Designing a minibinder against acylphosphatase

The target, an acylphosphatase from leotiomyceta: MALTRVRFRVHGTVQGVSFRAFTQKRATEYGVTGWVQNSPDGRVSPPSSMDNIDQASDTEQVEGEIQGEPDLVQKLLKDVDKGPRHAHVVKLEKSDIETQEDEQSFEIRR

The starting binder, an 87-residue helical miniprotein: PRLTVEDVEEVVREVMREFGVKYDELDFRDFLNTIRLELRELRRENGFSEEYREKLVEAVVEIIYEVFGNLSEEFVRRVIERLRRRL

Predicted structure:
Amino acid sequence: MALTRVRFRVHGTVQGVSFRAFTQKRATEYGVTGWVQNSPDGRVSPPSSMDNIDQASDTEQVEGEIQGEPDLVQKLLKDVDKGPRHAHVVKLEKSDIETQEDEQSFEIRR
Amino acid sequence: PRLTVEDVEEVVREVMREFGVKYDELDFRDFLNTIRLELRELRRENGFSEEYREKLVEAVVEIIYEVFGNLSEEFVRRVIERLRRRL
């Protein structure tokens, strides 16, 4: 059937807890393709004061794109929303995007 | 002596080298941090009891599968054997 592609971003305590490997493993098991990476450590919206320096890690982000059968993409998104052991997902953002042709694997980006 | 994150690191790196398993160092660092968090939680719940030792070996194996996936039963058995020697 037609594939769907979703861009996602999770916020929380999500780096250093094997989130990327967890996502890749589940994606591979489902036959879903795409990529995942640790986002830069939340400095895309830097704080304007010293009070925001070294806050607890709920500002960490993991982002990626997933493509596959709609039901399997949704299943992976549910896994991502739960996260692996020791992760604490505070928020999951997602949006539908155009599919890509000839994508064969799910990759971890550095 | 009790098992540390460094003991787990040494064992897993050794067995990976022996089996020719390739891994990304950043993924391995995340694996070790996950192990550190798990060991801390297990100690809080169990102290250094026999229950802690059993749960620790089980947890390391589960995290190995979660992070690295499709590793052979022989690989996993070798890791278990060496971890238990250090307990």
């Amino acid at each position: 059937m037609a594939l769907t592609r979703v861009r996602f971003r999770v916020h929380g305590t999500v780096q250093g807890v094997s989130f990327r490997a967890f996502t890749q493993k589940r994606a591979t098991e489902y036959g879903v393709t795409g990529w995942v990476q640790n986002s830069p450590d939340g400095r895309v919206s830097p704080p304007s004061s010293m009070d925001n320096i070294d806050q607890a890690s709920d500002t960490e982000q993991v982002e990626g794109e997933i493509q596959g059968e709609p039901d399997l993409v949704q299943k992976l998104l549910k896994d991502v929303d739960k996260g692996p052991r020791h992760a604490h997902v505070v928020k999951l953002e997602k949006s539908d995007i155009e599919t890509q042709e000839d994508e064969q694997s799910f990759e971890i980006r550095r | 002596p009790r098992l540390t994150v460094e003991d787990v690191e040494e064992v897993v790196r050794e067995v990976m080298r022996e089996f020719g398993v390739k891994y990304d160092e950043l993924d391995f660092r995340d694996f070790l941090n996950t192990i550190r968090l798990e060991l801390r939680e297990l100690r809080r719940e169990n102290g250094f009891s026999e229950e802690y030792r059993e749960k620790l070996v089980e947890a390391v194996v589960e995290i190995i599968y979660e992070v690295f996936g499709n590793l052979s039963e022989e690989f996993v058995r070798r890791v278990i054997e060496r971890l238990r020697r250090r307990l």

The site comprises the target's G16–S18 loop, the helix after it, a loop bearing R85 and H86, and the terminal R110. With several arginines, it is rich in positive charge. The binder meets it mainly with helices 2 and 3.

All structures and outcomes here are model predictions, and none comes from an experiment. Each design applies one or more swaps to the parent sequence, meaning the best binder so far.

Design 1. E41K reverses a charge on binder helix 2, where the glutamate only grazes target H86. With this swap, predicted affinity holds about steady. The lysine lies against H86 and binder T34 gains contact with target R85, while binder E66 leaves target F22. These shifts may cancel out, and the parent sequence stays.

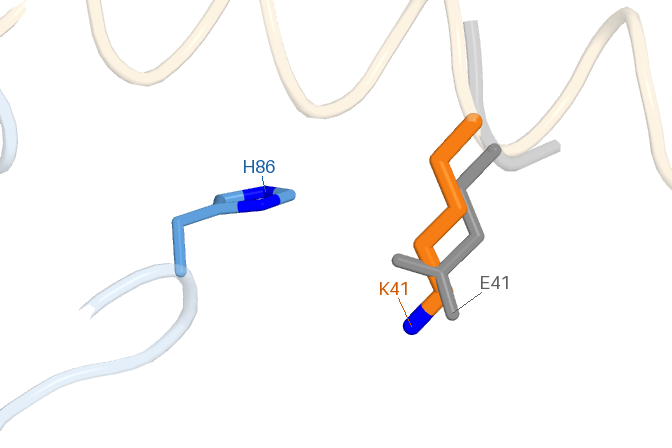
E41K beside target H86, with the old side chain in gray, the new one in orange and target residues in blue. The close-ups each come from a single predicted structure, whose polar contacts are dashed; the text follows the consensus of the predictions, so the two can differ.

Design 2. L26E puts an acid on helix 2 in place of a leucine that just brushes target R110. The prediction is a better binder. E26 rests against target R20 and forms a salt bridge with it, which probably outweighs the packing lost between binder D30 and target G16, and between binder E66 and target F22. L26E enters the parent sequence.

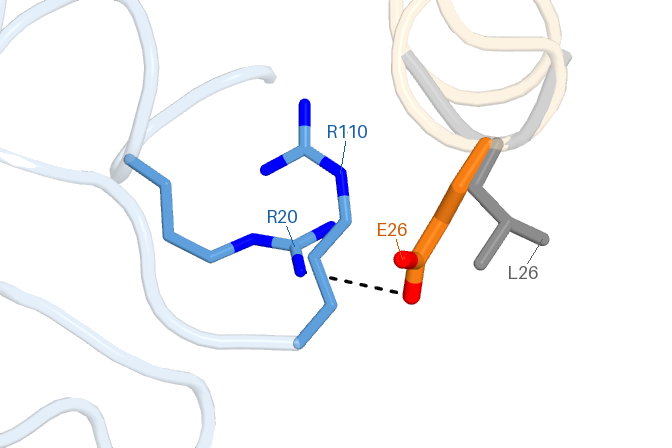
L26E with target R20 and R110, the old binder overlaid on the new pose.

Design 3. I63A shortens a helix 3 side chain that packs against target R85. The variant's predicted affinity sinks far below that of the parent sequence, and the model cannot place the binder reliably. Isoleucine may cushion the arginine's long chain or help hold the binder's helices together, and alanine is probably too small for either job.

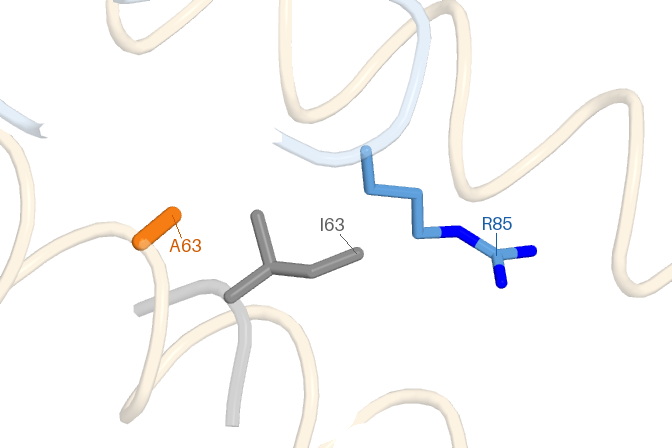
I63A near target R85.

Design 4. E26Q removes the charge paired with target R20, and G47E alters a binder loop residue with no lasting target contact. According to the prediction, this variant binds worse than the parent sequence. Q26 hardly reaches R20, and E47 stays clear of the target. The lost salt bridge is a plausible cause, but replacing a flexible loop glycine could also matter.

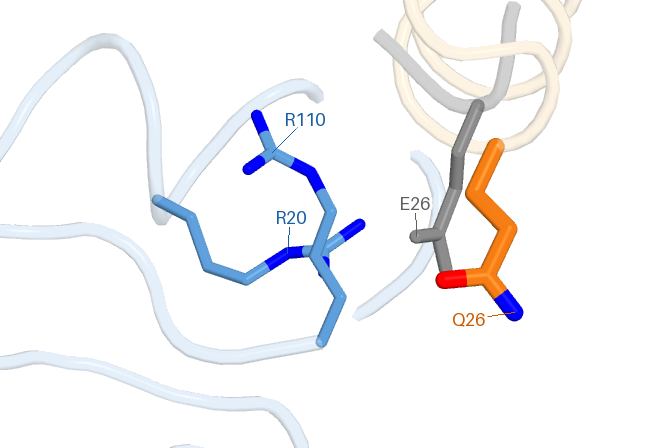
E26Q with target R20 and R110.

Design 5. L37N exchanges a helix 2 leucine that leans on target H86 for a smaller, polar residue. Relative to the parent sequence, it is predicted to be highly detrimental to binding. No dependable pose emerges. Asparagine presumably cannot supply the nonpolar surface that leucine offers the histidine ring.

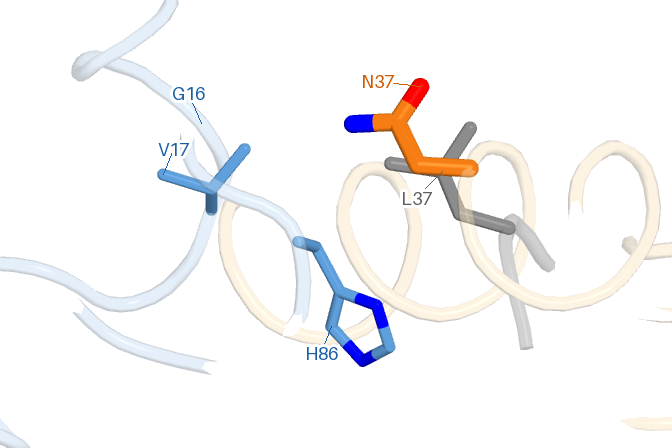
L37N among target G16, V17 and H86.

Design 6. D30N neutralizes a helix 2 aspartate that has a salt bridge with target R20 and a backbone hydrogen bond to target S18. Applied to this binder, the swap is predicted to harm binding severely, leaving the docking uncertain. The two side chains are nearly the same size, so the negative charge is probably what the site needs.

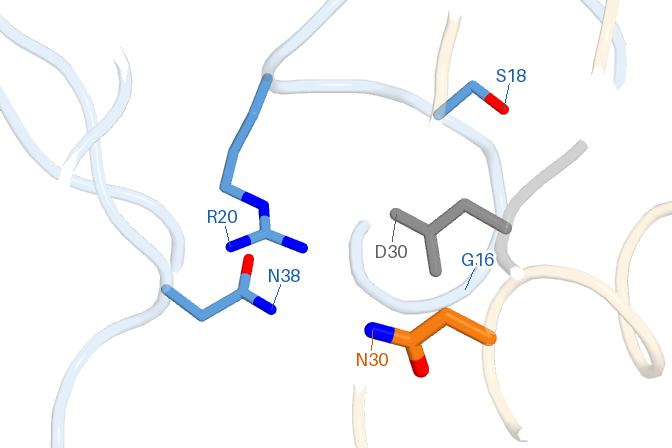
D30N with target G16, S18, R20 and N38.

Design 7. V67H replaces a helix 3 valine that makes only glancing contact with target S18 and A21. With histidine introduced, predicted affinity rises. H67 packs against both residues and hydrogen-bonds to S18. Its longer, polar ring seems to close a gap while giving the serine a partner. V67H joins L26E in the parent sequence.

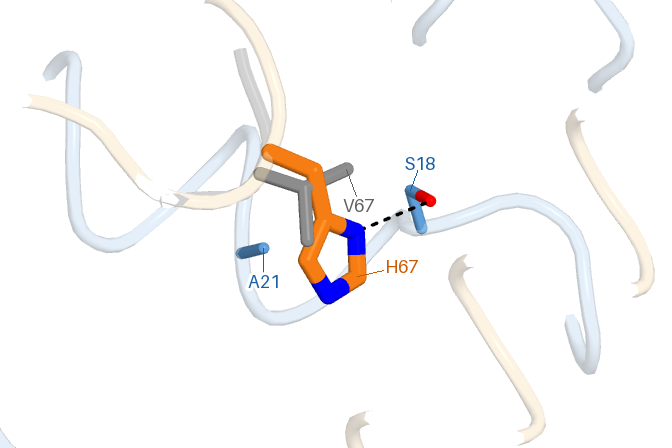
V67H beside target S18 and A21.

Design 8. E26Q and L37N come together, at the binder's salt bridge to target R20 and its packing against target H86. The forecast is a much worse binder, with no trustworthy pose. L37N did comparable damage alone in design 5, so it could explain the whole result, and we learn little about E26Q.

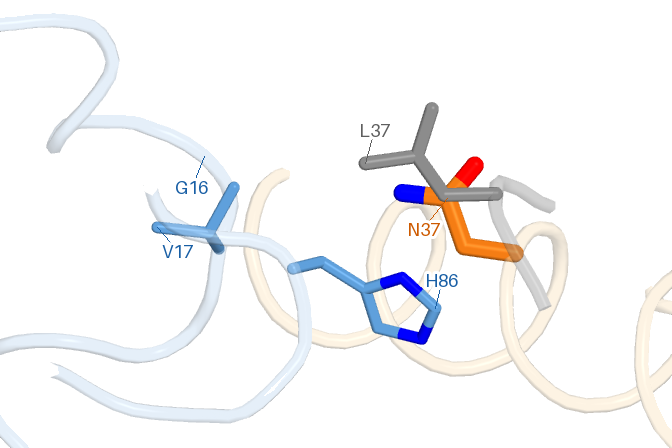
L37N with target G16, V17 and H86.

Design 9. D24Y places an aromatic ring in a binder loop, where the aspartate now scarcely meets target R110. The variant's predicted affinity stays about level with the parent sequence. Y24 packs against R110, and binder D27 forms a salt bridge with it. However, binder E62 and I63 let go of target R85, and binder E38 loses its backbone hydrogen bond to target H86. Gains and losses apparently balance, and the swap is not kept.

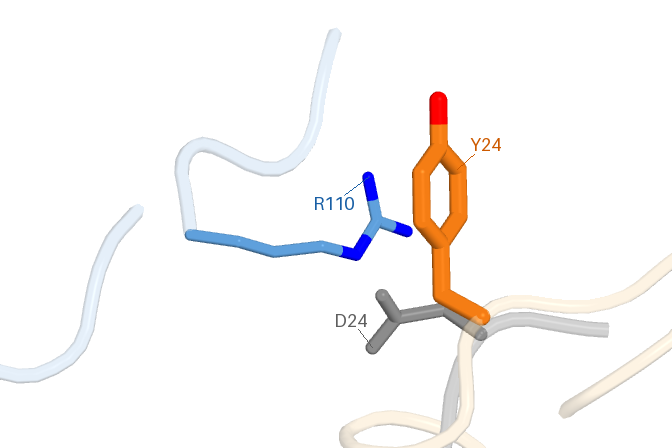
D24Y next to target R110.

Design 10. E26V removes the acid facing target R20, while T34R replaces a helix 2 threonine that hydrogen-bonds to target S18 and packs against R85. According to the prediction, the pair binds far worse than the parent sequence, and its placement is unresolved. Losing the salt bridge could be responsible, as could crowding a large positive residue next to R85. This design cannot separate the two.

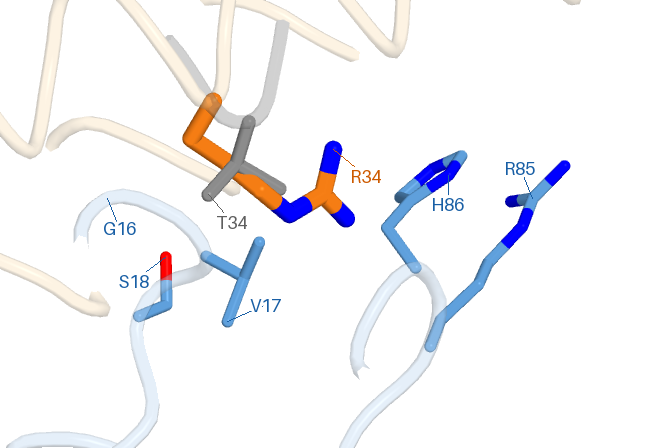
T34R among target G16, V17, S18, R85 and H86.

Design 11. V15L enlarges a helix 1 residue that has no persistent contact with the target. The swap is predicted to be roughly neutral for binding. Leucine makes no such contact either, and the binder seems to tolerate this mild change away from the interface. The parent sequence keeps valine.

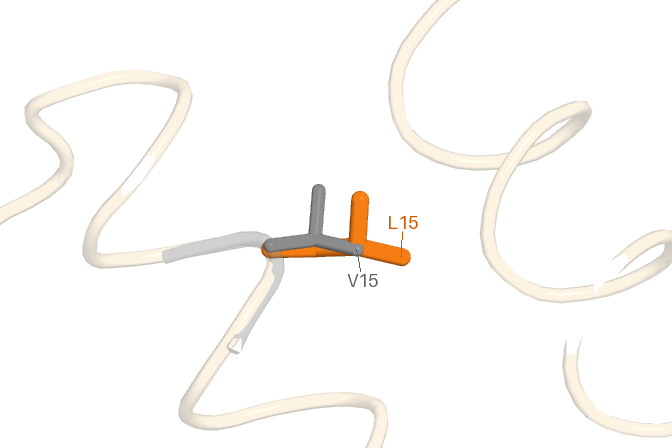
V15L, with no target residue near enough to draw.

Design 12. E38H changes a helix 2 glutamate that forms a salt bridge with target R85 and hydrogen bonds with target H86. Applied to this binder, it is predicted to weaken binding. H38 packs against both and still hydrogen-bonds to H86, but the salt bridge is gone. Binder E41 picks up R85, while binder E62, I63 and E66 all lose it. An acid at 38 may help hold the arginine in place for its other partners.

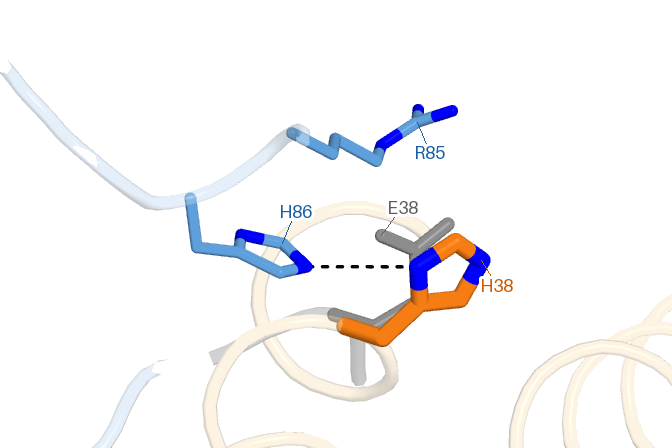
E38H with target R85 and H86.

Design 13. L37Q substitutes glutamine for the leucine lying against target H86. With this swap, predicted affinity falls steeply, and the model settles on no reliable arrangement. Glutamine reaches farther than asparagine and fares similarly, which suggests that a polar amide suits this spot poorly at either length.

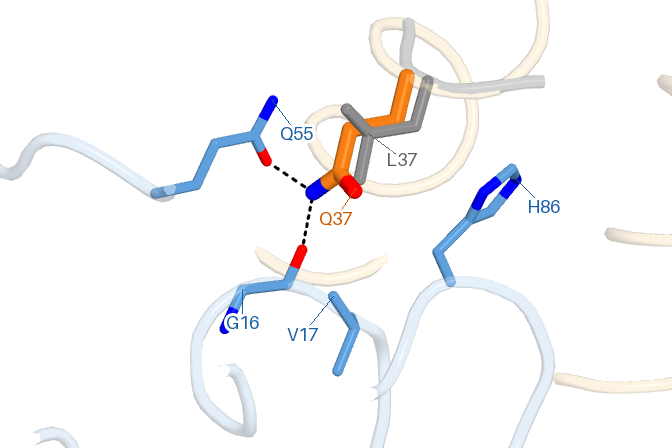
L37Q among target G16, V17, Q55 and H86.

Design 14. N33Q lengthens a helix 2 asparagine that packs against target G16 and hydrogen-bonds to its backbone. The predicted result is a worse binder. Q33 keeps the packing but loses the hydrogen bond, and new bonds from binder D30 and T34 to the backbone of target S18 do not appear to compensate. The extra methylene probably carries the amide out of position.

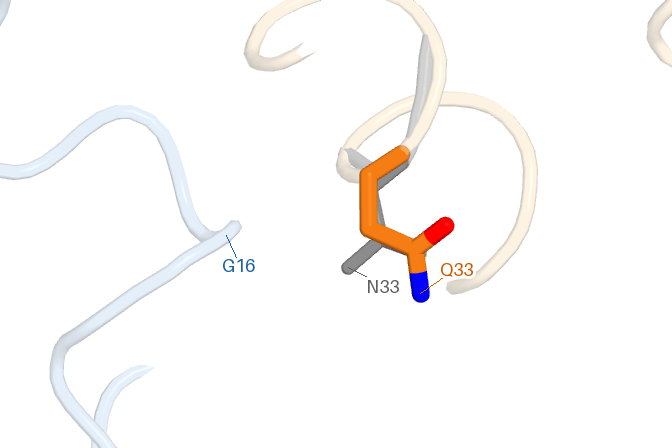
N33Q beside target G16.

Design 15. L3G alters a loop near the binder's N terminus, and E54R reverses a charge on helix 3. Neither original residue is in regular contact with the target. The variant's predicted affinity rises above that of the parent sequence. The new residues also stay off the target, so contacts do not explain the gain, and neither swap can be credited alone. Both are carried forward.

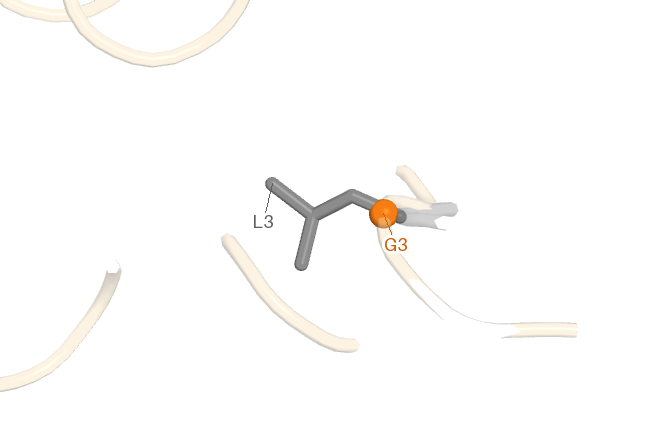
L3G, with no target residue within drawing range.

Design 16. L37Y puts a large aromatic residue where leucine meets target H86. According to the prediction, it binds much worse than the parent sequence. Y37 touches target V17 and I53 as well as H86, and binder R36 and R40 reach target M50 and I53, respectively. More contact need not mean a better fit. Taken with the two amides, tyrosine suggests that this position needs leucine's size as well as its nonpolar character.

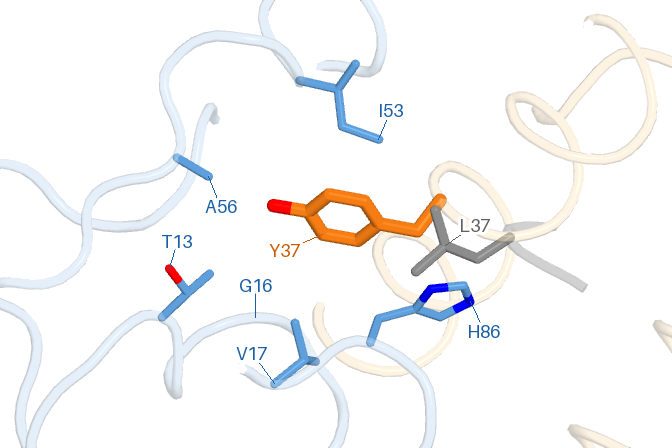
L37Y among target T13, G16, V17, I53, A56 and H86.

Design 17. E66Y replaces a helix 3 glutamate that, in the current parent sequence, forms a salt bridge with target R85. The swap is predicted to be detrimental to binding. Y66 packs against target F22, while binder T34, E62 and I63 lose their hold on R85. Binder D30 gains hydrogen bonds to the backbone of target V17 and S18, and binder D27 pairs with target R110, but these gains seem too small to repay the losses.

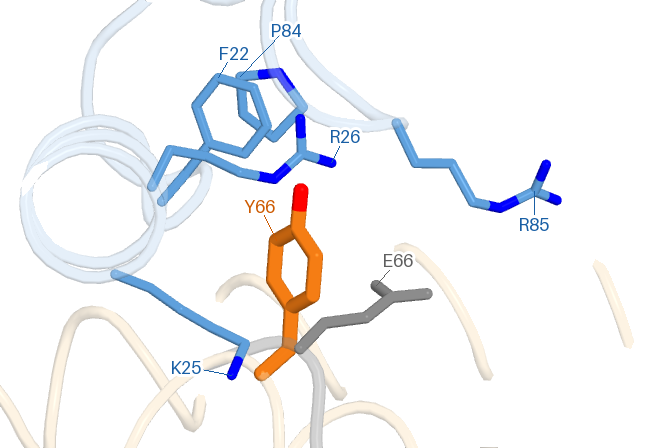
E66Y with target F22, K25, R26, P84 and R85.

Design 18. E66L trades the same glutamate, and its bridge to target R85, for a branched nonpolar residue. Applied to this binder, it is predicted to improve binding. L66 nestles against target A21, F22 and K25, and binder T34 packs against target S18. The R85 losses and D30 gains match those with tyrosine, so the difference probably lies in leucine's better fit along the target helix. E66L is kept.

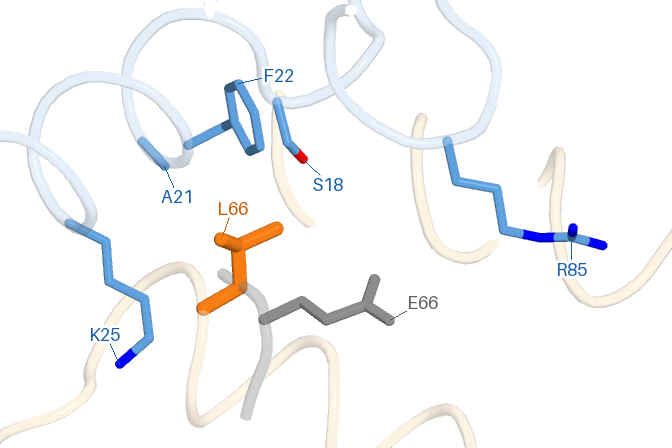
E66L with target S18, A21, F22, K25 and R85.

The best design overall carries L3G, L26E, E54R, E66L and V67H. It is predicted to bind far better than the starting binder, and its interface is modelled with confidence.

The final sequence: PRGTVEDVEEVVREVMREFGVKYDEEDFRDFLNTIRLELRELRRENGFSEEYRRKLVEAVVEIIYLHFGNLSEEFVRRVIERLRRRL

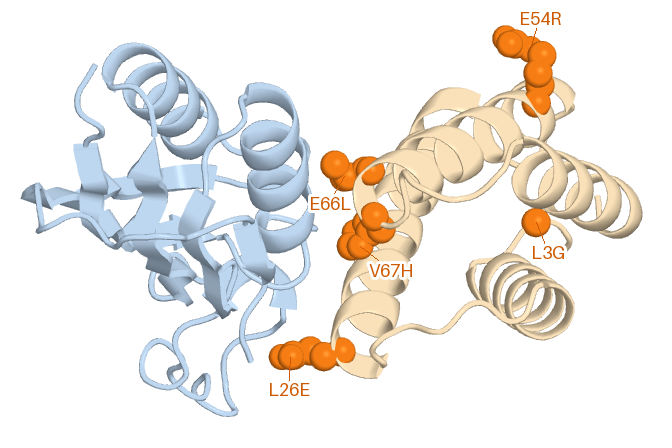
The final complex, with the target in pale blue, the binder in pale orange and side chains that differ from the start as orange spheres.

What does this target want? The predictions favor acids on binder helix 2 facing its arginines: E26 and D30 at target R20, and E38 at target R85. They favor short polar side chains, binder N33 and T34, along the target's G16–S18 loop, though T34 is never varied alone. Binder position 37 calls for leucine against target H86. On helix 3, the predictions favor leucine at 66 against target A21, F22 and K25, and histidine at 67 to hydrogen-bond with target S18. Binder I63 is worth keeping, although it no longer packs against R85 in the final model.

The predictions argue against neutralizing binder D30 or E38, lengthening N33, shrinking I63, putting an amide at 37, or using tyrosine at 37 or 66. Binder positions 15, 24 and 41 tolerate the swaps tried. Across this site, charge and fit appear to matter more than sheer amount of contact.